# A helical minibinder against a bacterial ThiS family protein

The site on this bacterial ThiS family protein mixes nonpolar side chains with polar and positively charged ones, spread over β-strands and neighboring loops. A binder has to cover that surface while compensating for the water it strips from polar groups. The structures and binding outcomes described here are all predictions, with no measurements behind them.

Target sequence: MAHVVFTQQLRRFIETPELDVDAANLRAALDAVFAAHPRLRGYVLDEQGHLRPNVVAFVDGVRSADRAALADPLRPDSRVHVMQALSGG

Starting binder sequence: PPNLTPDEIAERLWDLAFKVAREVETEEKIIRIAREFLEEYGGGKLSDDQVEEFVDFAVWIWKSVRSQ

Backbone model:
């Protein structure tokens, strides 16, 4: 299963989520996380479902370039890091 | 292009941290790499608090990658 981890900047939500999900791409992995942590969605995605400007996702150490599609493929052992820059709060 | 926002500087630092994490052997070395990067790319644009937090994130990435 892919491992998804969020930085400490998002710990305002009581705890930084860290969980394993069964997903074939980045969007599916994030959707699985939001199913478990619904309040987190608004801090990560905008109203159109795109990554907010101050949020960056890395798939196996490579930054996801398409903030709209989030179509980056995942392997069964992929690691996803979701990070929020300070200026975005 | 040298006119990066603090967020863009952070993203570039995180790219670097992921790239070097398996080769960098000590916490002190990843801290030094991060500080040198921020001095070169962030000069005058980052507060001291931002520098320390960006360094902390680079260390966090380094630890996360090496724990795999």
């Amino acid at each position: 299963m892919a491992h998804v981890v969020f930085t400490q900047q998002l710990r305002r939500f009581i705890e930084t989520p860290e969980l394993d999900v069964d997903a074939a791409n980045l969007r599916a992995a994030l959707d699985a996380v939001f199913a478990a942590h619904p309040r987190l969605r608004g801090y990560v995605l905008d109203e159109q479902g795109h990554l907010r400007p101050n949020v960056v996702a890395f798939v196996d150490g490579v930054r996801s370039a398409d903030r709209a599609a989030l179509a980056d493929p995942l392997r069964p052992d992929s690691r996803v890091h979701v990070m929020q820059a300070l200026s975005g709060g | 292009p040298p006119n990066l926002t603090p967020d863009e500087i952070a993203e570039r630092l995180w790219d670097l941290a992921f790239k070097v994490a398996r080769e960098v052997e000590t916490e002190e070395k990843i801290i030094r790499i991060a500080r040198e990067f921020l001095e070169e790319y962030g000069g005058g644009k980052l507060s001291d608090d931002q520098v320390e937090e960006f360094v902390d994130f680079a260390v966090w990435i380094w630890k996360s990658v090496r724990s795999q």

The 68-residue binder meets the target mainly through helices 1 and 3. Each design is made from, and compared with, the template, meaning the best design up to that point.

## Helix 1 beside the target's R63 and F58

The first design carries D15->V in helix 1. Its predicted affinity for the target is seemingly about the same as the template's. Valine gives up aspartate's salt bridge to target R63 and rests against target F58, while binder F57 gains contact with target T7. The new packing may offset the lost charge pair. D15 stays.

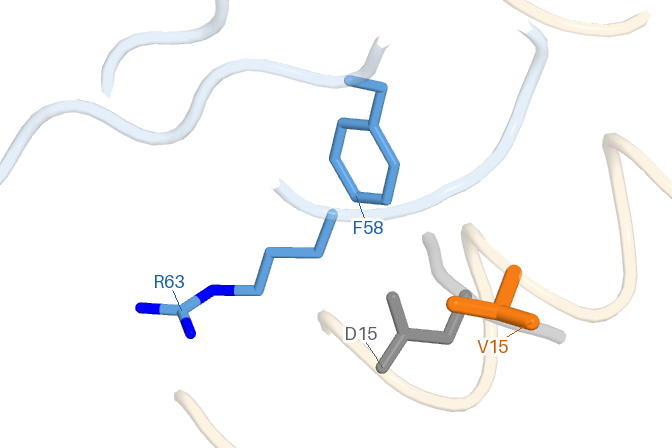
D15->V beside target F58 and R63, with the old side chain gray, the new one orange and target residues blue. Each close-up shows one of several predicted models, with close polar atoms joined by dashes; the discussion ignores those that don't recur across predictions.

Taken together, F18->Y + E53->D are predicted to bind less tightly than the template. Binder F18 normally lies against target F58, G61 and H81, and E53, in helix 3, against target L86. The variant cannot be placed reliably on the target, so contacts cannot tell whether the added hydroxyl or the shorter acid is responsible.

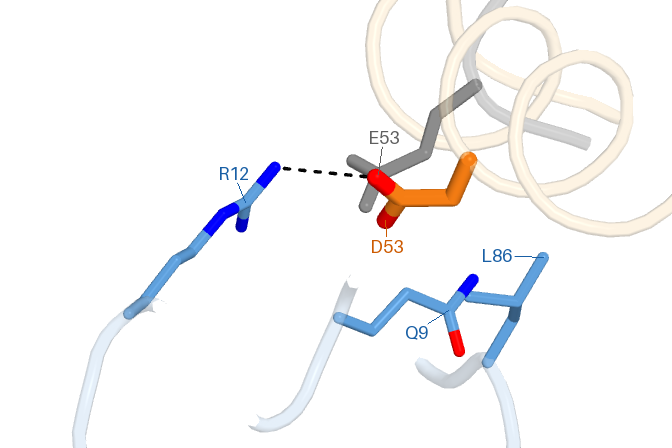
E53->D with target Q9, R12 and L86.

## Helix 3 along the target's H81 and L86

Modelling of S64->Y places it below the template. The serine hydrogen-bonds to target H81, and no dependable binding position emerges for the tyrosine variant. A large ring may not fit where a small hydroxyl does.

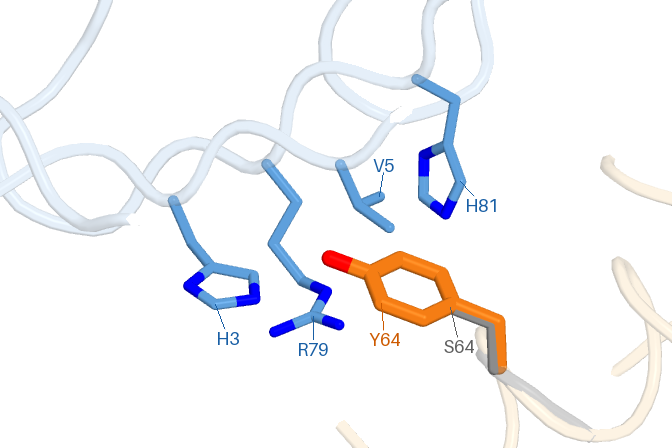
S64->Y laid onto the template's pose, with target H3, V5, R79 and H81.

In terms of predicted binding, E53->F makes the binder inferior to the template. Glutamate leans on target L86, which might seem a natural partner for phenylalanine, yet the variant's placement is uncertain. A rigid ring is perhaps the wrong shape here, though no contacts confirm this.

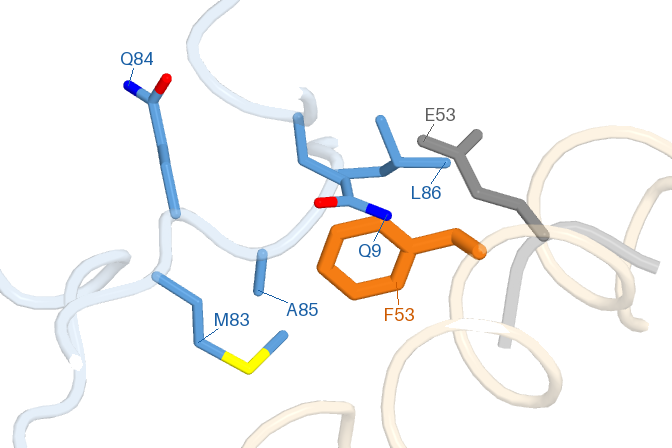
E53->F with target Q9, M83, Q84, A85 and L86.

## Helix 1 across the strands and the C-terminal tail

The D15->E variant's computed affinity appears about equal to the template's. The longer acid keeps the salt bridge to target R63 and also reaches target F58, with no evident benefit. The starting design remains the template.

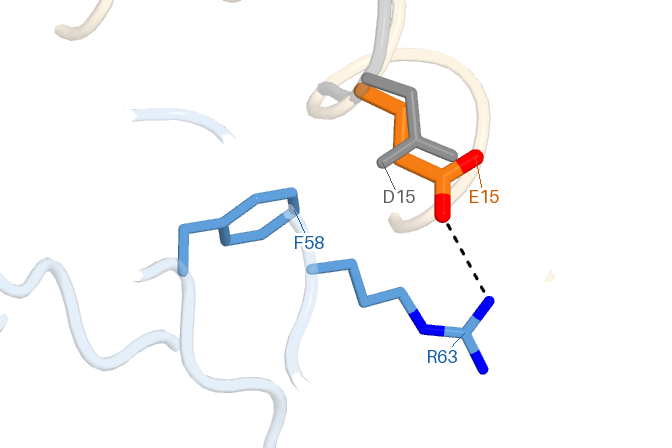
D15->E with target F58 and R63.

Taken alone, A10->Q is expected to bind the target more tightly than the template. Alanine makes no lasting contact, whereas glutamine reaches A85 in the target's tail. Binder E11 also gains a backbone hydrogen bond with target R63, and binder W14 gains packing against target V56 and Q84, suggesting that the whole helix seats better. This design becomes the template.

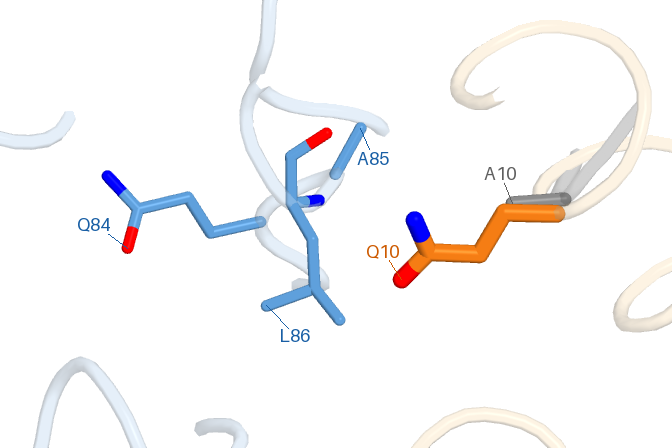
A10->Q with target Q84, A85 and L86.

The prediction for W14->A puts it below the template. The tryptophan spans target V56, F58, M83, Q84 and A85, and with alanine the binder finds no well-defined position. A methyl group probably cannot cover this broad, largely nonpolar patch.

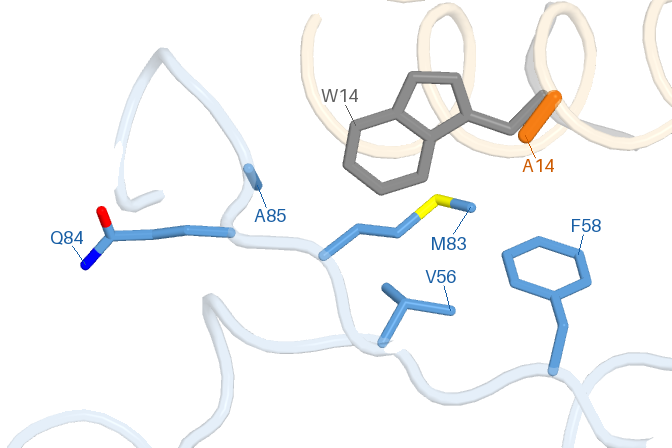
W14->A with target V56, F58, M83, Q84 and A85.

For modelled binding, W14->M leaves the binder inferior to the template. Methionine holds on to target F58 and M83 only. Binder S64 gains a backbone hydrogen bond with target R79, but binder D7 loses target A85, and E11 loses its backbone bond with target R63. Hydrophobicity without the breadth of the indole ring seems insufficient.

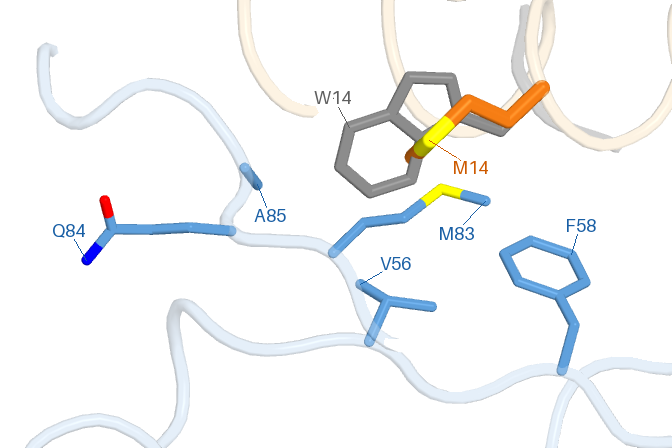
W14->M with target V56, F58, M83, Q84 and A85.

With Q10->H + R12->D, predicted affinity is seemingly lower than the template's. Histidine gives up the packing against target A85 and only grazes target L86. An acid at binder position 12 could in principle attract target R63, but both the old and new side chains hardly reach it. The contacts point toward position 10, although the replacements are not tested separately.

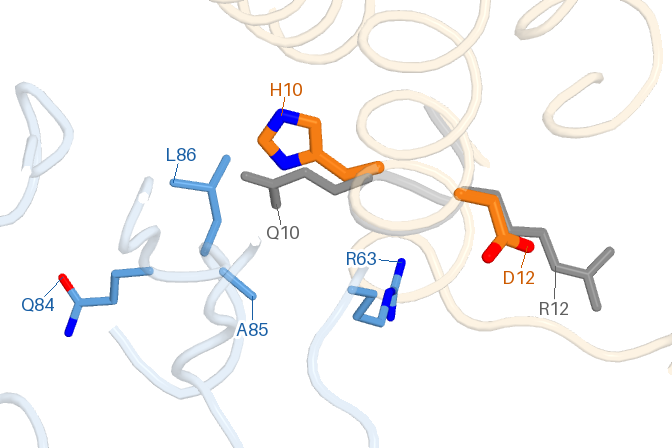
Q10->H + R12->D with target R63, Q84, A85 and L86.

On its own, D7->Q is predicted to bind more tightly than the template. Glutamine keeps aspartate's contact with target A85, adds target N54 and hydrogen-bonds to the backbone of target P53. Binder F57 meanwhile shifts from target Q9 to M83. The longer, neutral amide can donate hydrogen bonds as a carboxylate cannot, which plausibly suits these loops. Q7 joins Q10 in the template.

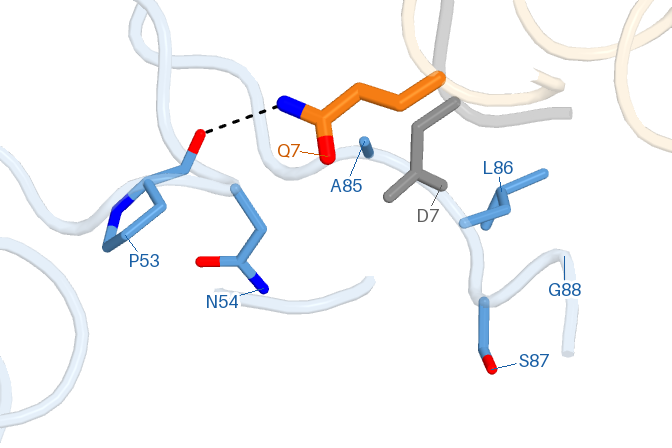
D7->Q with target P53, N54, A85, L86, S87 and G88.

Modelling places E11->I + E53->M above the template. Isoleucine trades the salt bridge to target R63 for packing against that residue, keeps target V56 and adds A85. Methionine lies against target L86, as glutamate does. Binder Q7 moves its hydrogen bond from the target's P53 backbone to that of L86 and packs there, while binder Q10 loses its packing against L86.

Both replacements take a charge away from nonpolar neighbors, which may make burial less costly, but their shares are unresolved. Both are carried forward.

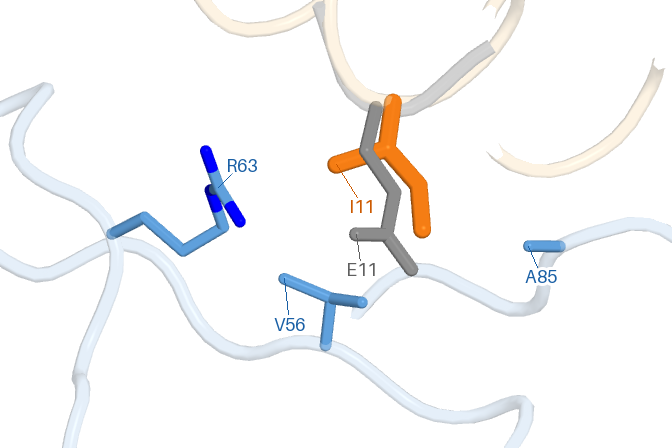
E11->I with target V56, R63 and A85.

## The aromatic residues facing the target

In predicted binding, F18->Y + F54->L makes the binder far inferior to the template. Tyrosine keeps the old contacts, adds target M83 and hydrogen-bonds to target H81, whereas leucine loses F54's hold on target L86. Binder Q7 swings from target L86 back to P53 and N54, and I11 loses target A85, although Q10 regains target L86. A looser grip on the tail may contribute, but either replacement could be at fault.

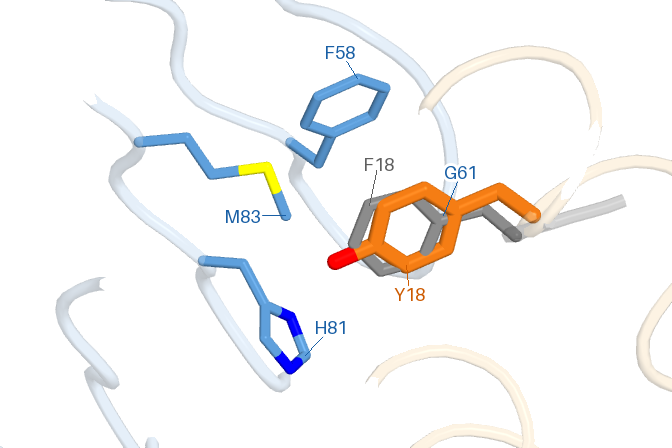
F18->Y with target F58, G61, H81 and M83.

The W60->P variant's computed affinity is far lower than the template's. This helix 3 tryptophan covers target V5, F6, T7, R11, H81 and M83, while proline makes no persistent contact. Binder Q7 again leaves target L86, and I11 leaves target A85. Lacking a backbone NH, proline may distort the helix as well as vacating the patch.

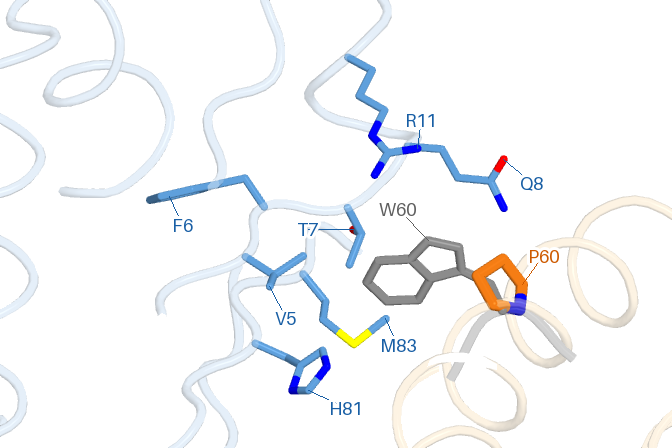
W60->P with target V5, F6, T7, Q8, R11, H81 and M83.

Taken alone in the current template, W14->A is expected to bind far less tightly. Alanine touches target F58 and M83 but misses V56, Q84 and A85. Binder W60 also loses target M83, while Q50 picks up target L86. The replacements adopted at binder positions 7, 11 and 53 apparently cannot stand in for the ring.

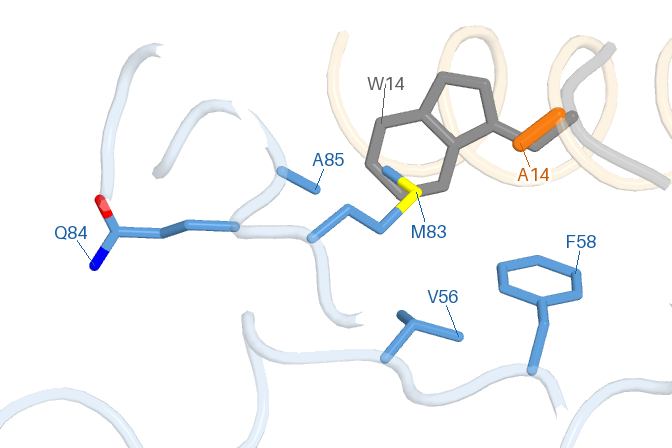
W14->A with target V56, F58, M83, Q84 and A85.

The calculation for W14->G places it far below the template. Glycine merely brushes target F58. Binder Q50 again gains target L86, but binder W60 and I61 both lose target M83. This suggests that W14 helps helix 3 close around that methionine, besides making its own contacts.

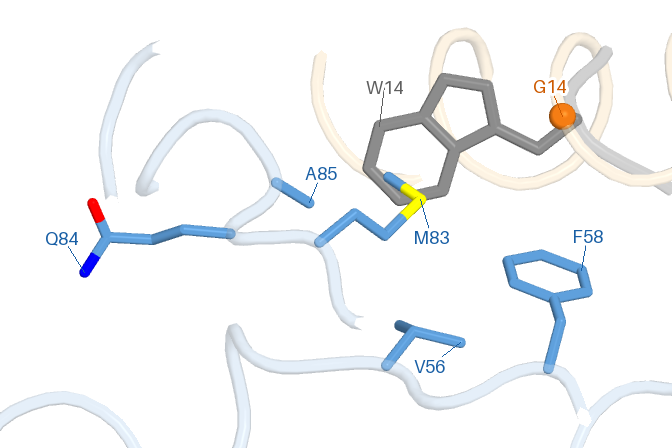
W14->G with target V56, F58, M83, Q84 and A85.

## The target's loops and adjoining strands

As modelled, Q7->R + G43->P leaves binding on par with the template. Arginine lies along target N54, A85, L86 and G89 but lacks glutamine's hydrogen bond to the L86 backbone. Binder position 43, in a loop, has no stable target contact with either residue. Wider packing may balance the missing bond, and the template is unchanged.

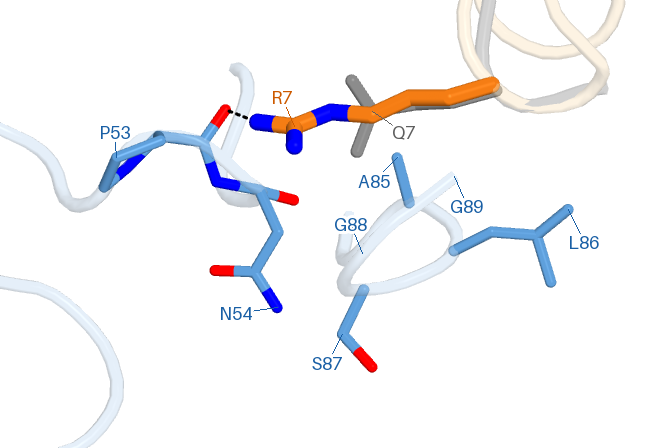
Q7->R with target P53, N54 and A85 through G89.

For F18->T + W60->M, predicted affinity appears far lower than the template's. One ring is removed from target F58, G61 and H81, the other from the patch around target V5, T7 and M83, and no trustworthy bound arrangement results. Smaller side chains probably cover the strands poorly, though the loss cannot be divided between them.

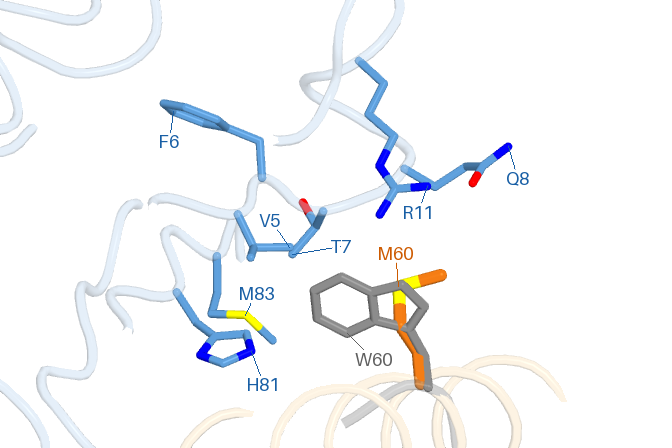
W60->M laid onto the template's pose, with target V5, F6, T7, Q8, R11, H81 and M83.

By itself, I11->Q is predicted to bind far less tightly than the template. Glutamine still touches target V56 and A85 and forms hydrogen bonds with target R63. However, binder Q7 loses its bond to the target's L86 backbone, and binder Q10 loses target A85. Nonpolar packing seems worth more here than polar bonds, consistent with a role for isoleucine in the E11->I + E53->M result.

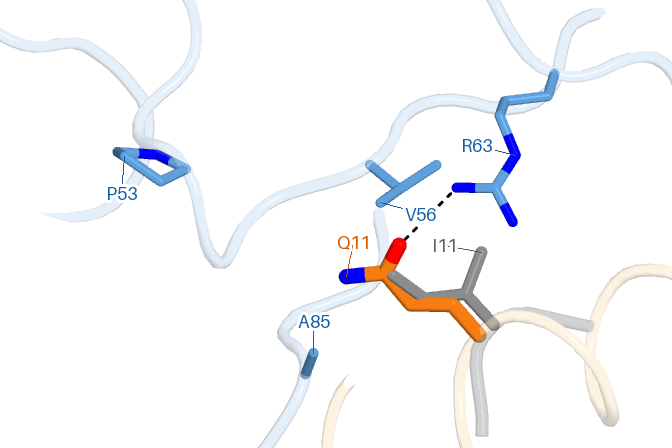
I11->Q with target P53, V56, R63 and A85.

In terms of computed binding, F18->Y alone makes the binder far inferior to the template. Tyrosine retains target F58, G61 and H81, adds M83 and hydrogen-bonds to H81. Binder Q7 loses its packing and hydrogen bond with target L86, which binder Q50 now touches. The local contacts do not explain so large a drop. Burying the hydroxyl may be costly or may shift the helix, and either would fit the poorer showing of every design containing Y18.

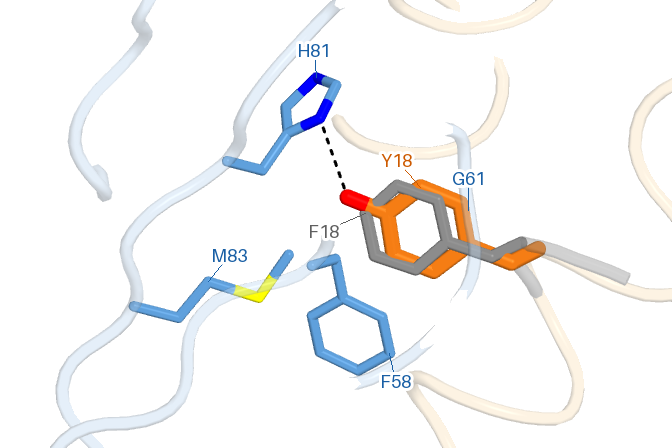
F18->Y with target F58, G61, H81 and M83.

## The whole interface

The best design overall is the start with D7->Q + A10->Q + E11->I + E53->M. It is predicted to bind far better than the starting design, and its interface is modelled with confidence.

Its sequence: PPNLTPQEIQIRLWDLAFKVAREVETEEKIIRIAREFLEEYGGGKLSDDQVEMFVDFAVWIWKSVRSQ

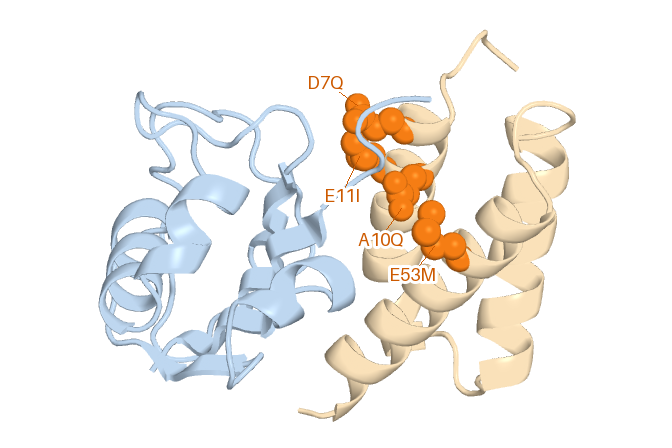
The final complex, with the target pale blue, the binder pale orange and side chains that differ from the start as orange spheres.

The predictions favor an aromatic core on the binder: W14 over target V56, F58 and M83, F18 against target F58, G61 and H81, and W60 across target V5, T7, H81 and M83. The evidence is fullest for W14, since W60 is replaced only by proline or as part of a pair.

Around that core, they favor nonpolar isoleucine at binder position 11 and glutamines at 7 and 10, both of which hydrogen-bond to the target's L86 backbone in the final model. Binder M53 and F54 pack against the same leucine, though their separate contributions are untested. Position 15 is tolerant, with aspartate, glutamate and valine faring alike.

The predictions argue against shrinking binder W14, adding a hydroxyl to F18, making position 11 polar, putting proline at 60, or introducing bulky rings at 53 and 64. They favor keeping nonpolar cover on the strands and a hold on the target's tail over adding hydrogen bonds that disturb either.